# A helical minibinder against a Moraxella DUF3828 protein

A tyrosine stands in the middle of this site, on a helix of the target, with several binder side chains gathered around it. The target is a DUF3828 domain-containing protein from Moraxella, and the binder is a 63-residue minibinder. All structures and binding outcomes here are computed predictions, with no measurements behind them.

Target sequence: MKKVLKKTAFLLALAPLAITYGHANPSDNQSKIAIAKKVISNLDQRIPTILSHADNDFSTIANYADFVAERDNYISCAPWDWIGGQDYVQSRINRSANYTLLKNGQVRARFNVGVQGGKPVEIVDFAFIKQNGRYVISDIIVDDTSFIQATIECLQESDYI

Starting binder: MTDKERELDLTLRQLIGRIAISQILLGFLVNGEGTREETLDHIRRVSRKMAENIDELIEIASR

That tyrosine is the target's Tyr64. The binder's first helix lies across it, reaching from the target's Phe67 and Arg71 to its Ile148 and Ile152, and passing the loop that ends the target chain at Ile161. Each step mutates the binder and is compared with the baseline, the best design up to that point.

## The terminal loop and the patch around Tyr64

Step 1 is R18H. The binder's Arg18, on the first helix, hydrogen-bonds to the backbone of the target's Asp159 and Tyr160 and rests against Tyr160 and Ile161. The variant is predicted to perform far worse than the baseline. No reliable bound arrangement emerges. Histidine is shorter and mostly neutral, so it probably cannot reach the loop backbone as arginine does.

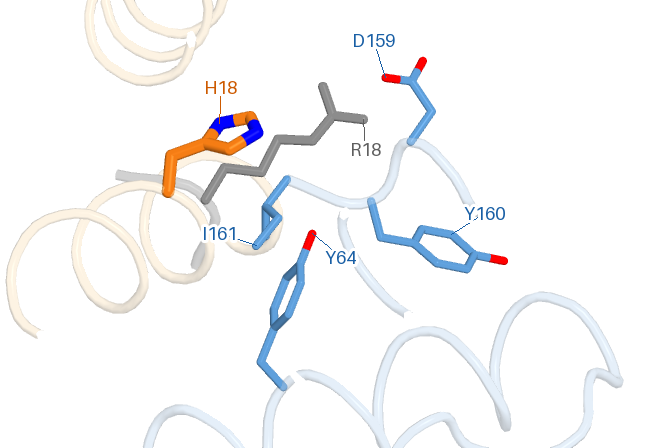
R18H laid onto the earlier design's pose near Tyr64, Asp159, Tyr160 and Ile161, with the old side chain gray, the new one orange and target residues blue. These views use one predicted model apiece and draw its polar contacts as dashes; the description keeps to bonds found in a majority of the models.

Step 2 is L10F+R18L. The binder's Leu10 touches the target's Phe67 and Arg71, while Arg18 holds the loop. The pair leaves the predicted interaction about where it was, and is not kept. Phe10 touches only Arg71, and Leu18 meets Tyr64 and Ile161. The binder resettles: its Gln14 hydrogen-bonds to Tyr64, and its His42 and Arg45 reach the target's Gln156. It loses contact with the target's Ile61 and Ile152, along with the hydrogen bond from its Lys49 to Ile161. Gains may offset losses, but the two mutations cannot be separated.

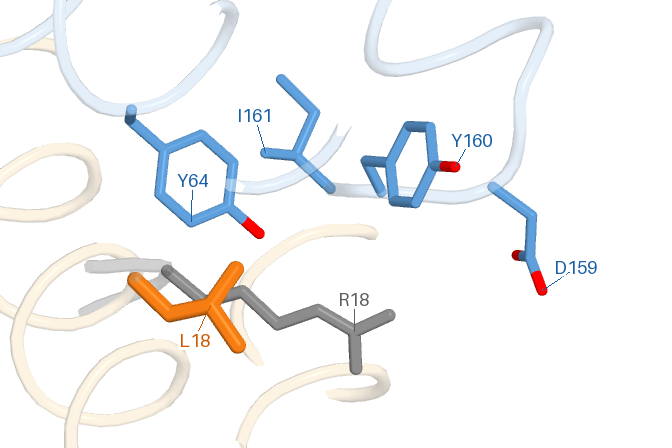
R18L beside the target's Tyr64, Asp159, Tyr160 and Ile161.

Step 3 is I21L. The binder's Ile21 sits mid-helix among the target's Ile61, Tyr64 and Ile161. Relative to the baseline, the mutation greatly weakens the modelled association. Leu21 keeps those neighbours and adds Thr60, but the bond from Lys49 to the Ile161 backbone disappears. Leucine branches farther from the backbone than isoleucine, which may be enough to disturb a closely fitted patch.

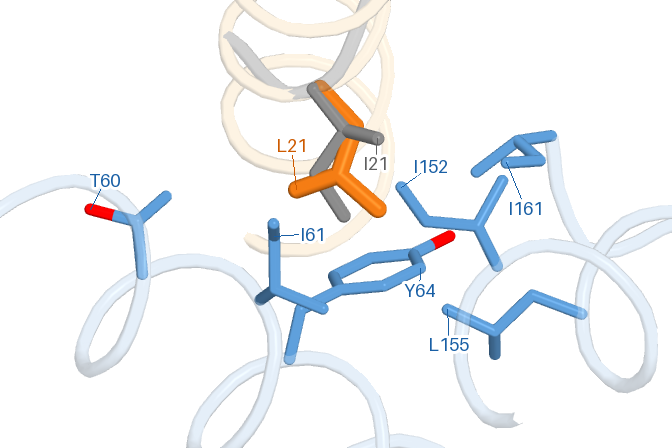
I21L among the target's Thr60, Ile61, Tyr64, Ile152, Leu155 and Ile161.

Step 4 is G17A, at a binder glycine that only grazes the target's Tyr64. With this mutation, predicted binding drops sharply. The complex cannot be modelled with confidence, so there are no contacts to explain why an added methyl group costs so much.

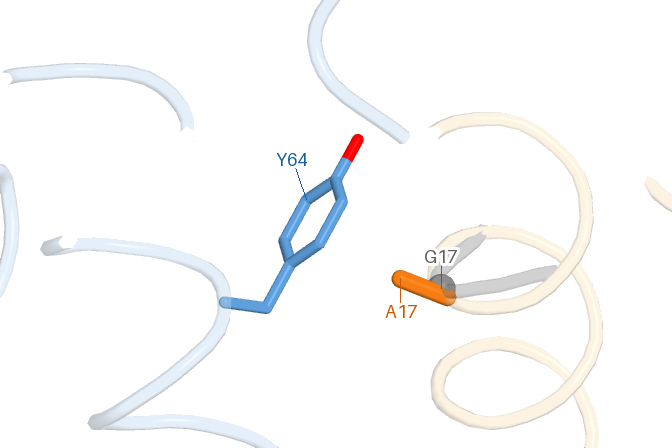
G17A laid onto the earlier design's pose, next to the target's Tyr64.

## The interface from Phe67 to Ile152

Step 5 is R13S+A20V. The binder's Arg13 lies against the target's Phe67, and its Ala20 brushes Thr60. Swapped into the baseline, the pair severely impairs computed binding. The variant has no dependable placement on the target. Serine may be too short to cover the aromatic ring, or valine may crowd Thr60; this step cannot say which.

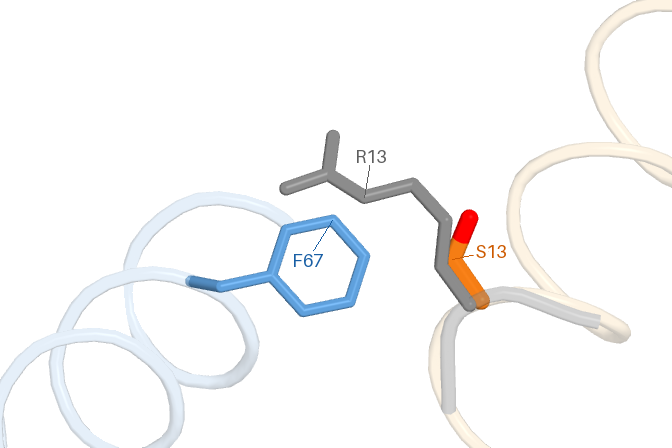
R13S near the target's Phe67.

Step 6 is L25F. The binder's Leu25, late in the first helix, contacts the target's Ile152. Set against the baseline, the variant is predicted to be a much weaker binder. Phe25 still touches Ile152, so the contacts do not explain the loss. A rigid ring may simply fit here less well than leucine.

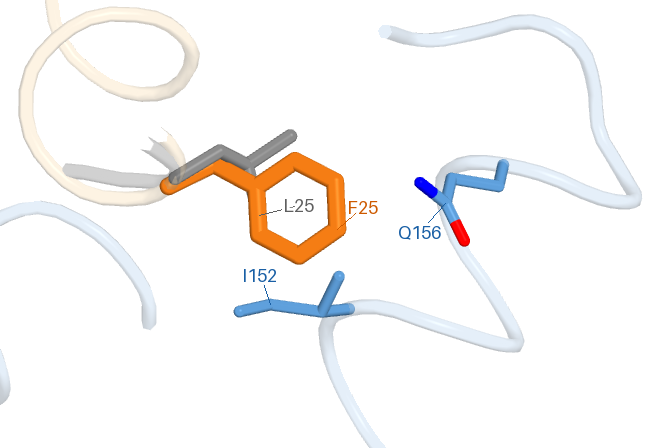
L25F by the target's Ile152 and Gln156, with the old binder laid onto the new pose.

Step 7 is I21W, at the isoleucine surrounded by the target's Ile61, Tyr64 and Ile161. In the prediction, this variant fares far worse than the baseline. It finds no convincing way to sit on the target. Since leucine also does poorly, the position seems to depend on isoleucine's shape, and a bulky indole departs much further from that.

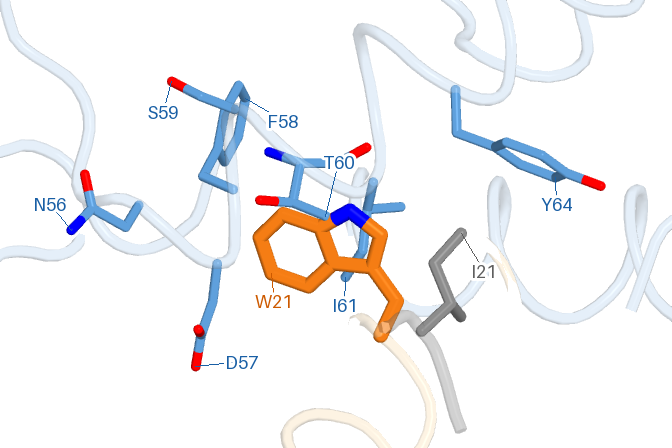
I21W laid onto the earlier design's pose, with the target's Asn56 through Ile61 and Tyr64.

Step 8 is R13K, replacing the binder arginine that leans on the target's Phe67. The mutation leaves the predicted interaction essentially alone, and the baseline stands. Lys13 makes the same contact. Both residues offer a long hydrocarbon stem and a positive tip, either of which could suit an aromatic ring.

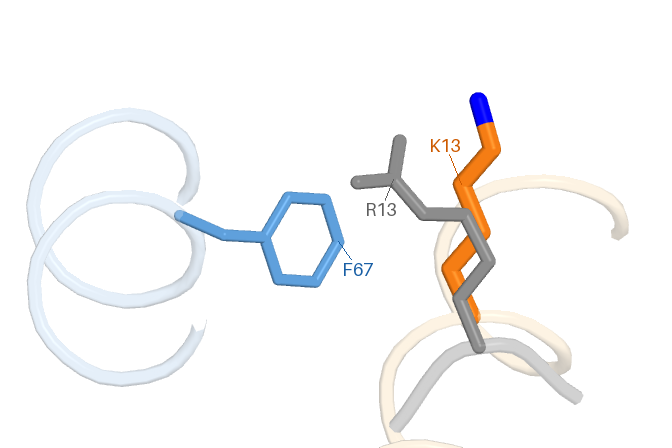
R13K against the target's Phe67.

## Around Asp57, Arg71 and Ile152

Step 9 is G27R. The binder's Gly27, near the end of the first helix, has no consistent partner on the target. The mutation strengthens the modelled association, and this variant becomes the baseline. Arg27 forms a salt bridge with the target's Asp57, an acid that the binder's Ile24 already touches. The likely benefit is a new charge pair at the rim that sacrifices no existing contact. Arginine also favors a helix more than glycine does.

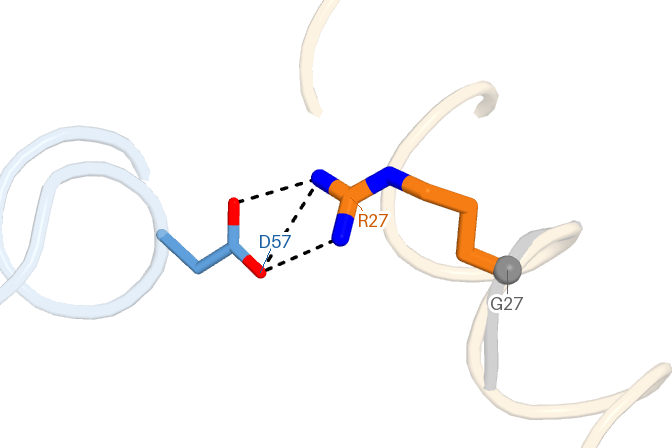
G27R and the target's Asp57, with the old binder laid onto the new pose.

Step 10 is Q14E+L25F. The binder's Gln14 rests on the target's Tyr64 and hydrogen-bonds to Arg71, while Leu25 touches Ile152. With both mutations, predicted binding goes down, and neither is carried forward. Glu14 keeps Tyr64 and forms a salt bridge with Arg71, and Phe25 touches Ile152 and Gln156. Given step 6, the phenylalanine is the likelier source of the loss.

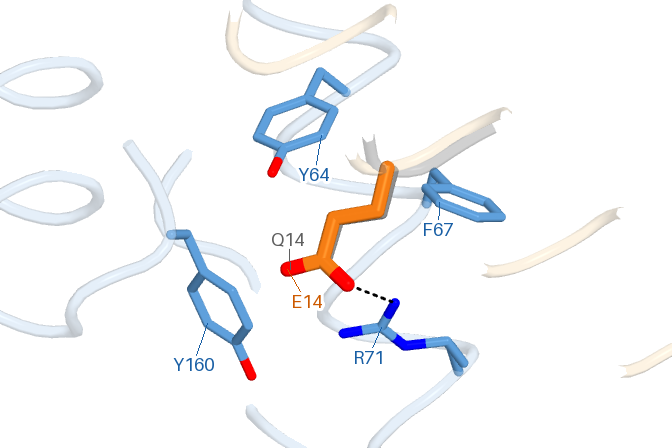
Q14E among the target's Tyr64, Phe67, Arg71 and Tyr160.

Step 11 is L25F alone, again removing the leucine next to the target's Ile152, now with Arg27 present. Placed in this baseline, it badly impairs computed binding. Phe25 reaches both Ile152 and Gln156, so touching more of the target need not mean fitting it better. The loss exceeds that of step 10, which suggests that Glu14 was offsetting part of it.

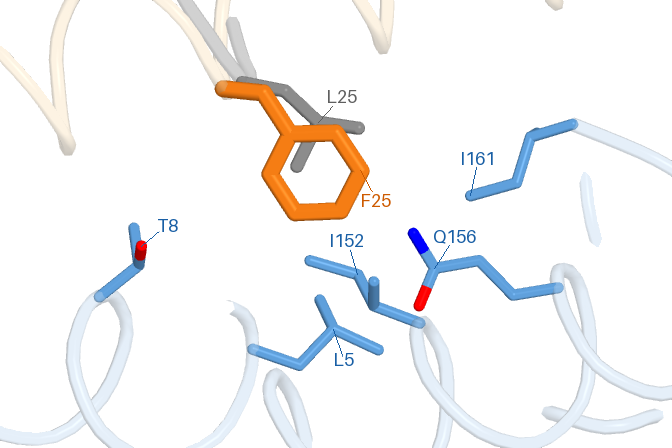
L25F with the target's Leu5, Thr8, Ile152, Gln156 and Ile161.

## Tyr64 and the neighbouring loop

Step 12 is G17S, at the binder glycine that lightly touches the target's Tyr64. The variant is predicted to be about equivalent to the baseline, and is not adopted. Ser17 sits against Tyr64 and the binder moves, so that its Gln14 and Arg18 hydrogen-bond to that tyrosine while Arg18 leaves the Tyr160 side chain. Serine is no smaller than alanine, so size alone cannot explain step 4. The new polar contacts may compensate here, though the baselines also differ.

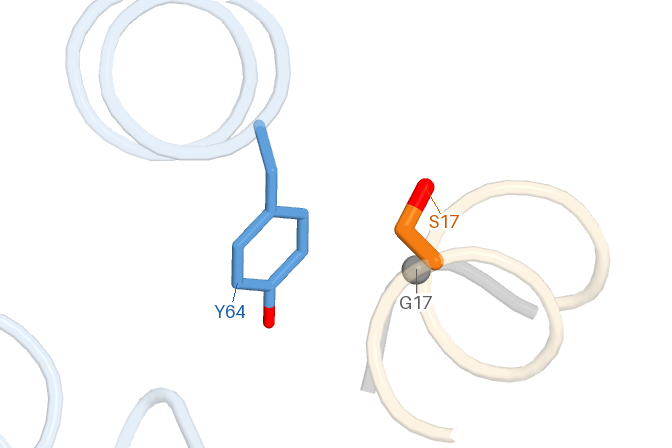
G17S next to the target's Tyr64.

Step 13 is R18H on the Arg27 baseline, where the binder's Arg18 touches the target's Tyr64 and Tyr160 and bonds to the backbone of Asp159 and Tyr160. The variant's predicted performance falls far below the baseline. As in step 1, its position on the target is uncertain. The Asp57 salt bridge apparently cannot make up for histidine here.

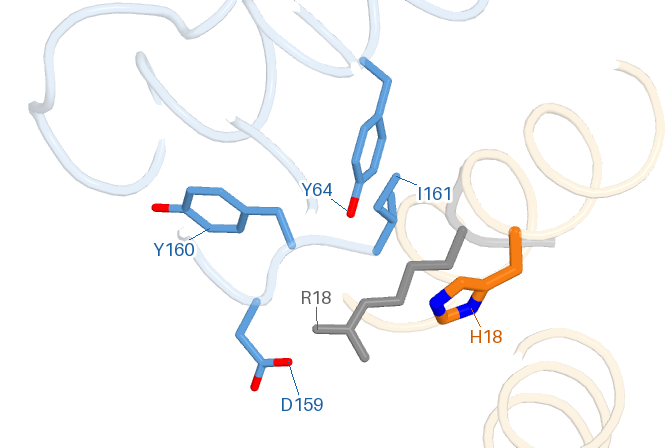
R18H laid onto the earlier design's pose, near the target's Tyr64, Asp159, Tyr160 and Ile161.

Step 14 is R18A, replacing the same loop-binding arginine. This greatly weakens the predicted interaction. Ala18 only skims the target's Tyr64 and Ile161, and the binder slides until His42, on its second helix, meets the target's Ile152 and Gln156. Alanine offers neither arginine's hydrogen bonds nor the nonpolar bulk of the leucine in step 2, and the position probably needs one or the other.

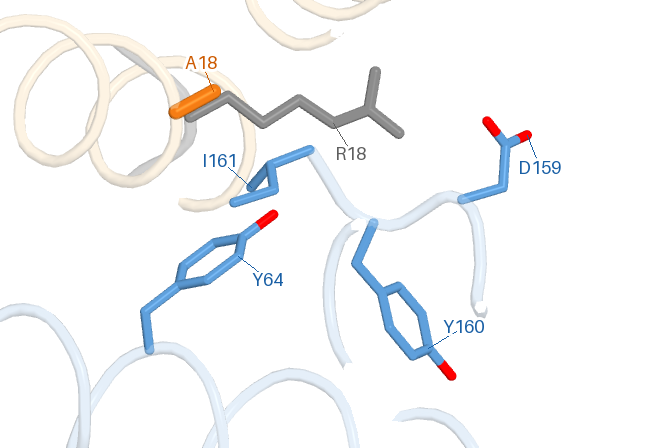
R18A with the target's Tyr64, Asp159, Tyr160 and Ile161.

Step 15 is R18H+H42Q. Arg18 holds the target's loop, whereas the binder's His42 makes no lasting contact in the baseline. The pair leaves the modelled association far weaker. No trustworthy complex is obtained. R18H does this by itself, so all that can be said of Gln42 is that it provides no rescue.

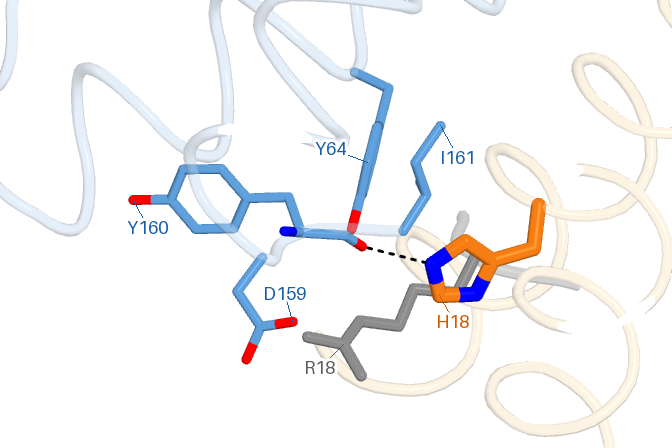
R18H near the target's Tyr64, Asp159, Tyr160 and Ile161.

## The flanks at Phe67, Ile148 and Arg71

Step 16 is R13A, at the binder arginine lying on the target's Phe67. Predicted binding goes down steeply. Ala13 still touches Phe67, but the binder is displaced and its Ile21 leaves the target's Ile61. Its His42 reaches Ile152 and Gln156, while its Glu38 comes close to the target's Glu153, where like charges should repel. Together with the tolerated lysine, this suggests that a long, basic side chain helps hold the helix in place.

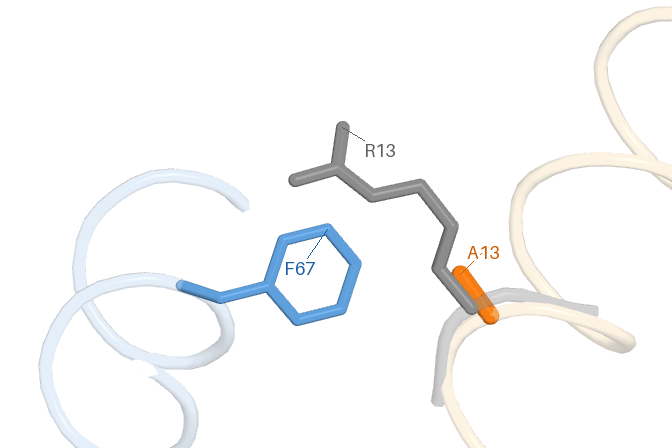
R13A beside the target's Phe67.

Step 17 is F28Q. The binder's Phe28, at the end of the first helix, lies against the target's Leu12 and Ile148. Introduced into the baseline, the mutation impairs computed binding. Gln28 makes only glancing contact with the target's Gln149 and Ile152. The binder moves much as in step 16, with Ile21 leaving Ile61, His42 reaching Gln156 and Glu38 nearing Glu153. A polar amide is probably a poor cover for this nonpolar patch.

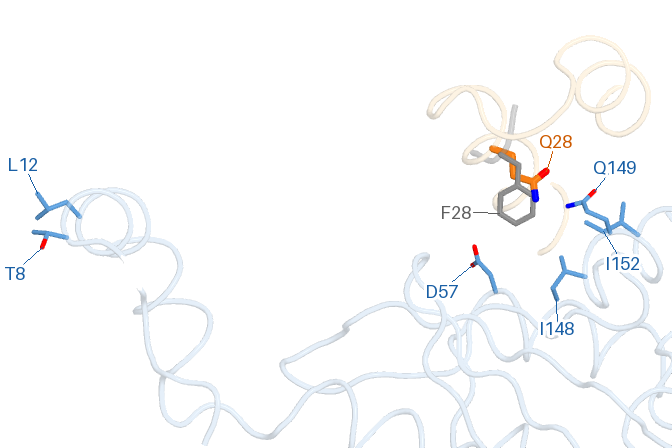
F28Q with the target's Thr8, Leu12, Asp57, Ile148, Gln149 and Ile152.

Step 18 is Q14E+E37D. The binder's Gln14 touches the target's Tyr64 and hydrogen-bonds to Arg71, while its Glu37, on the second helix, has no regular target contact. The variant is predicted to be a stronger binder than the baseline, and replaces it. The binder adjusts its position, with Glu14 staying on Tyr64 and forming a salt bridge to Arg71. Asp37 remains out of contact. The new charge pair is the likelier cause, in line with steps 10 and 11, but neither mutation is tested alone on this baseline.

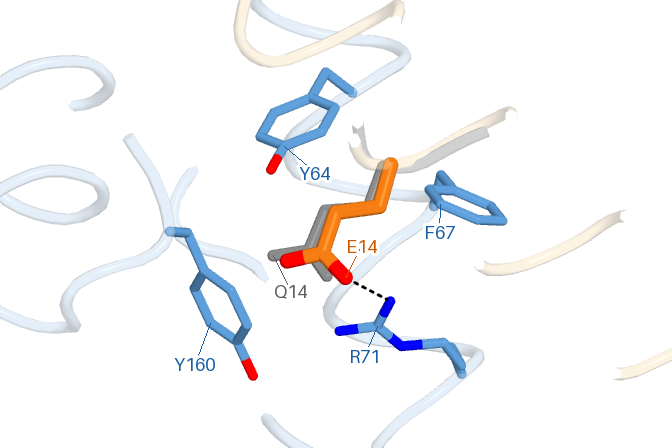
Q14E with the target's Tyr64, Phe67, Arg71 and Tyr160.

## The complex as a whole

The best design carries Q14E+G27R+E37D and is predicted to bind far better than the starting design, with a confidently modelled interface.

Final binder: MTDKERELDLTLRELIGRIAISQILLRFLVNGEGTRDETLDHIRRVSRKMAENIDELIEIASR

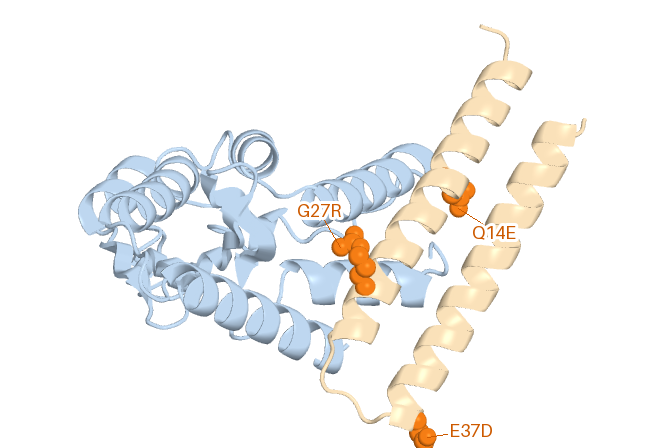
The final complex, with the target pale blue, the binder pale orange and side chains that differ from the start as orange spheres.

The predictions favor a closely fitted nonpolar middle with complementary charges on either side. The binder's Ile21 sits among the target's Ile61, Tyr64 and Ile161, with the untested Ile24 alongside on Asp57, Thr60 and Ile61. Leucine suits position 25 against Ile152, and Phe28 covers Ile148 and Ile152 while touching the target's Lys7.

Around that middle, the models favor arginine at 27 for the target's Asp57 and, less certainly, glutamate at 14 for Arg71. Position 13 takes arginine or lysine over Phe67, next to the binder's Leu10. Arg18 holds the terminal loop backbone, joined by the binder's Lys49, which bonds to Ile161 and pairs with Asp159 in the final model. Leucine at 18 holds level only in the one combination tried, with Phe10, and position 17 accepts glycine or serine.

The predictions argue against leucine or tryptophan at 21, phenylalanine at 25, glutamine at 28, histidine at 18, and alanine at 13, 17 or 18.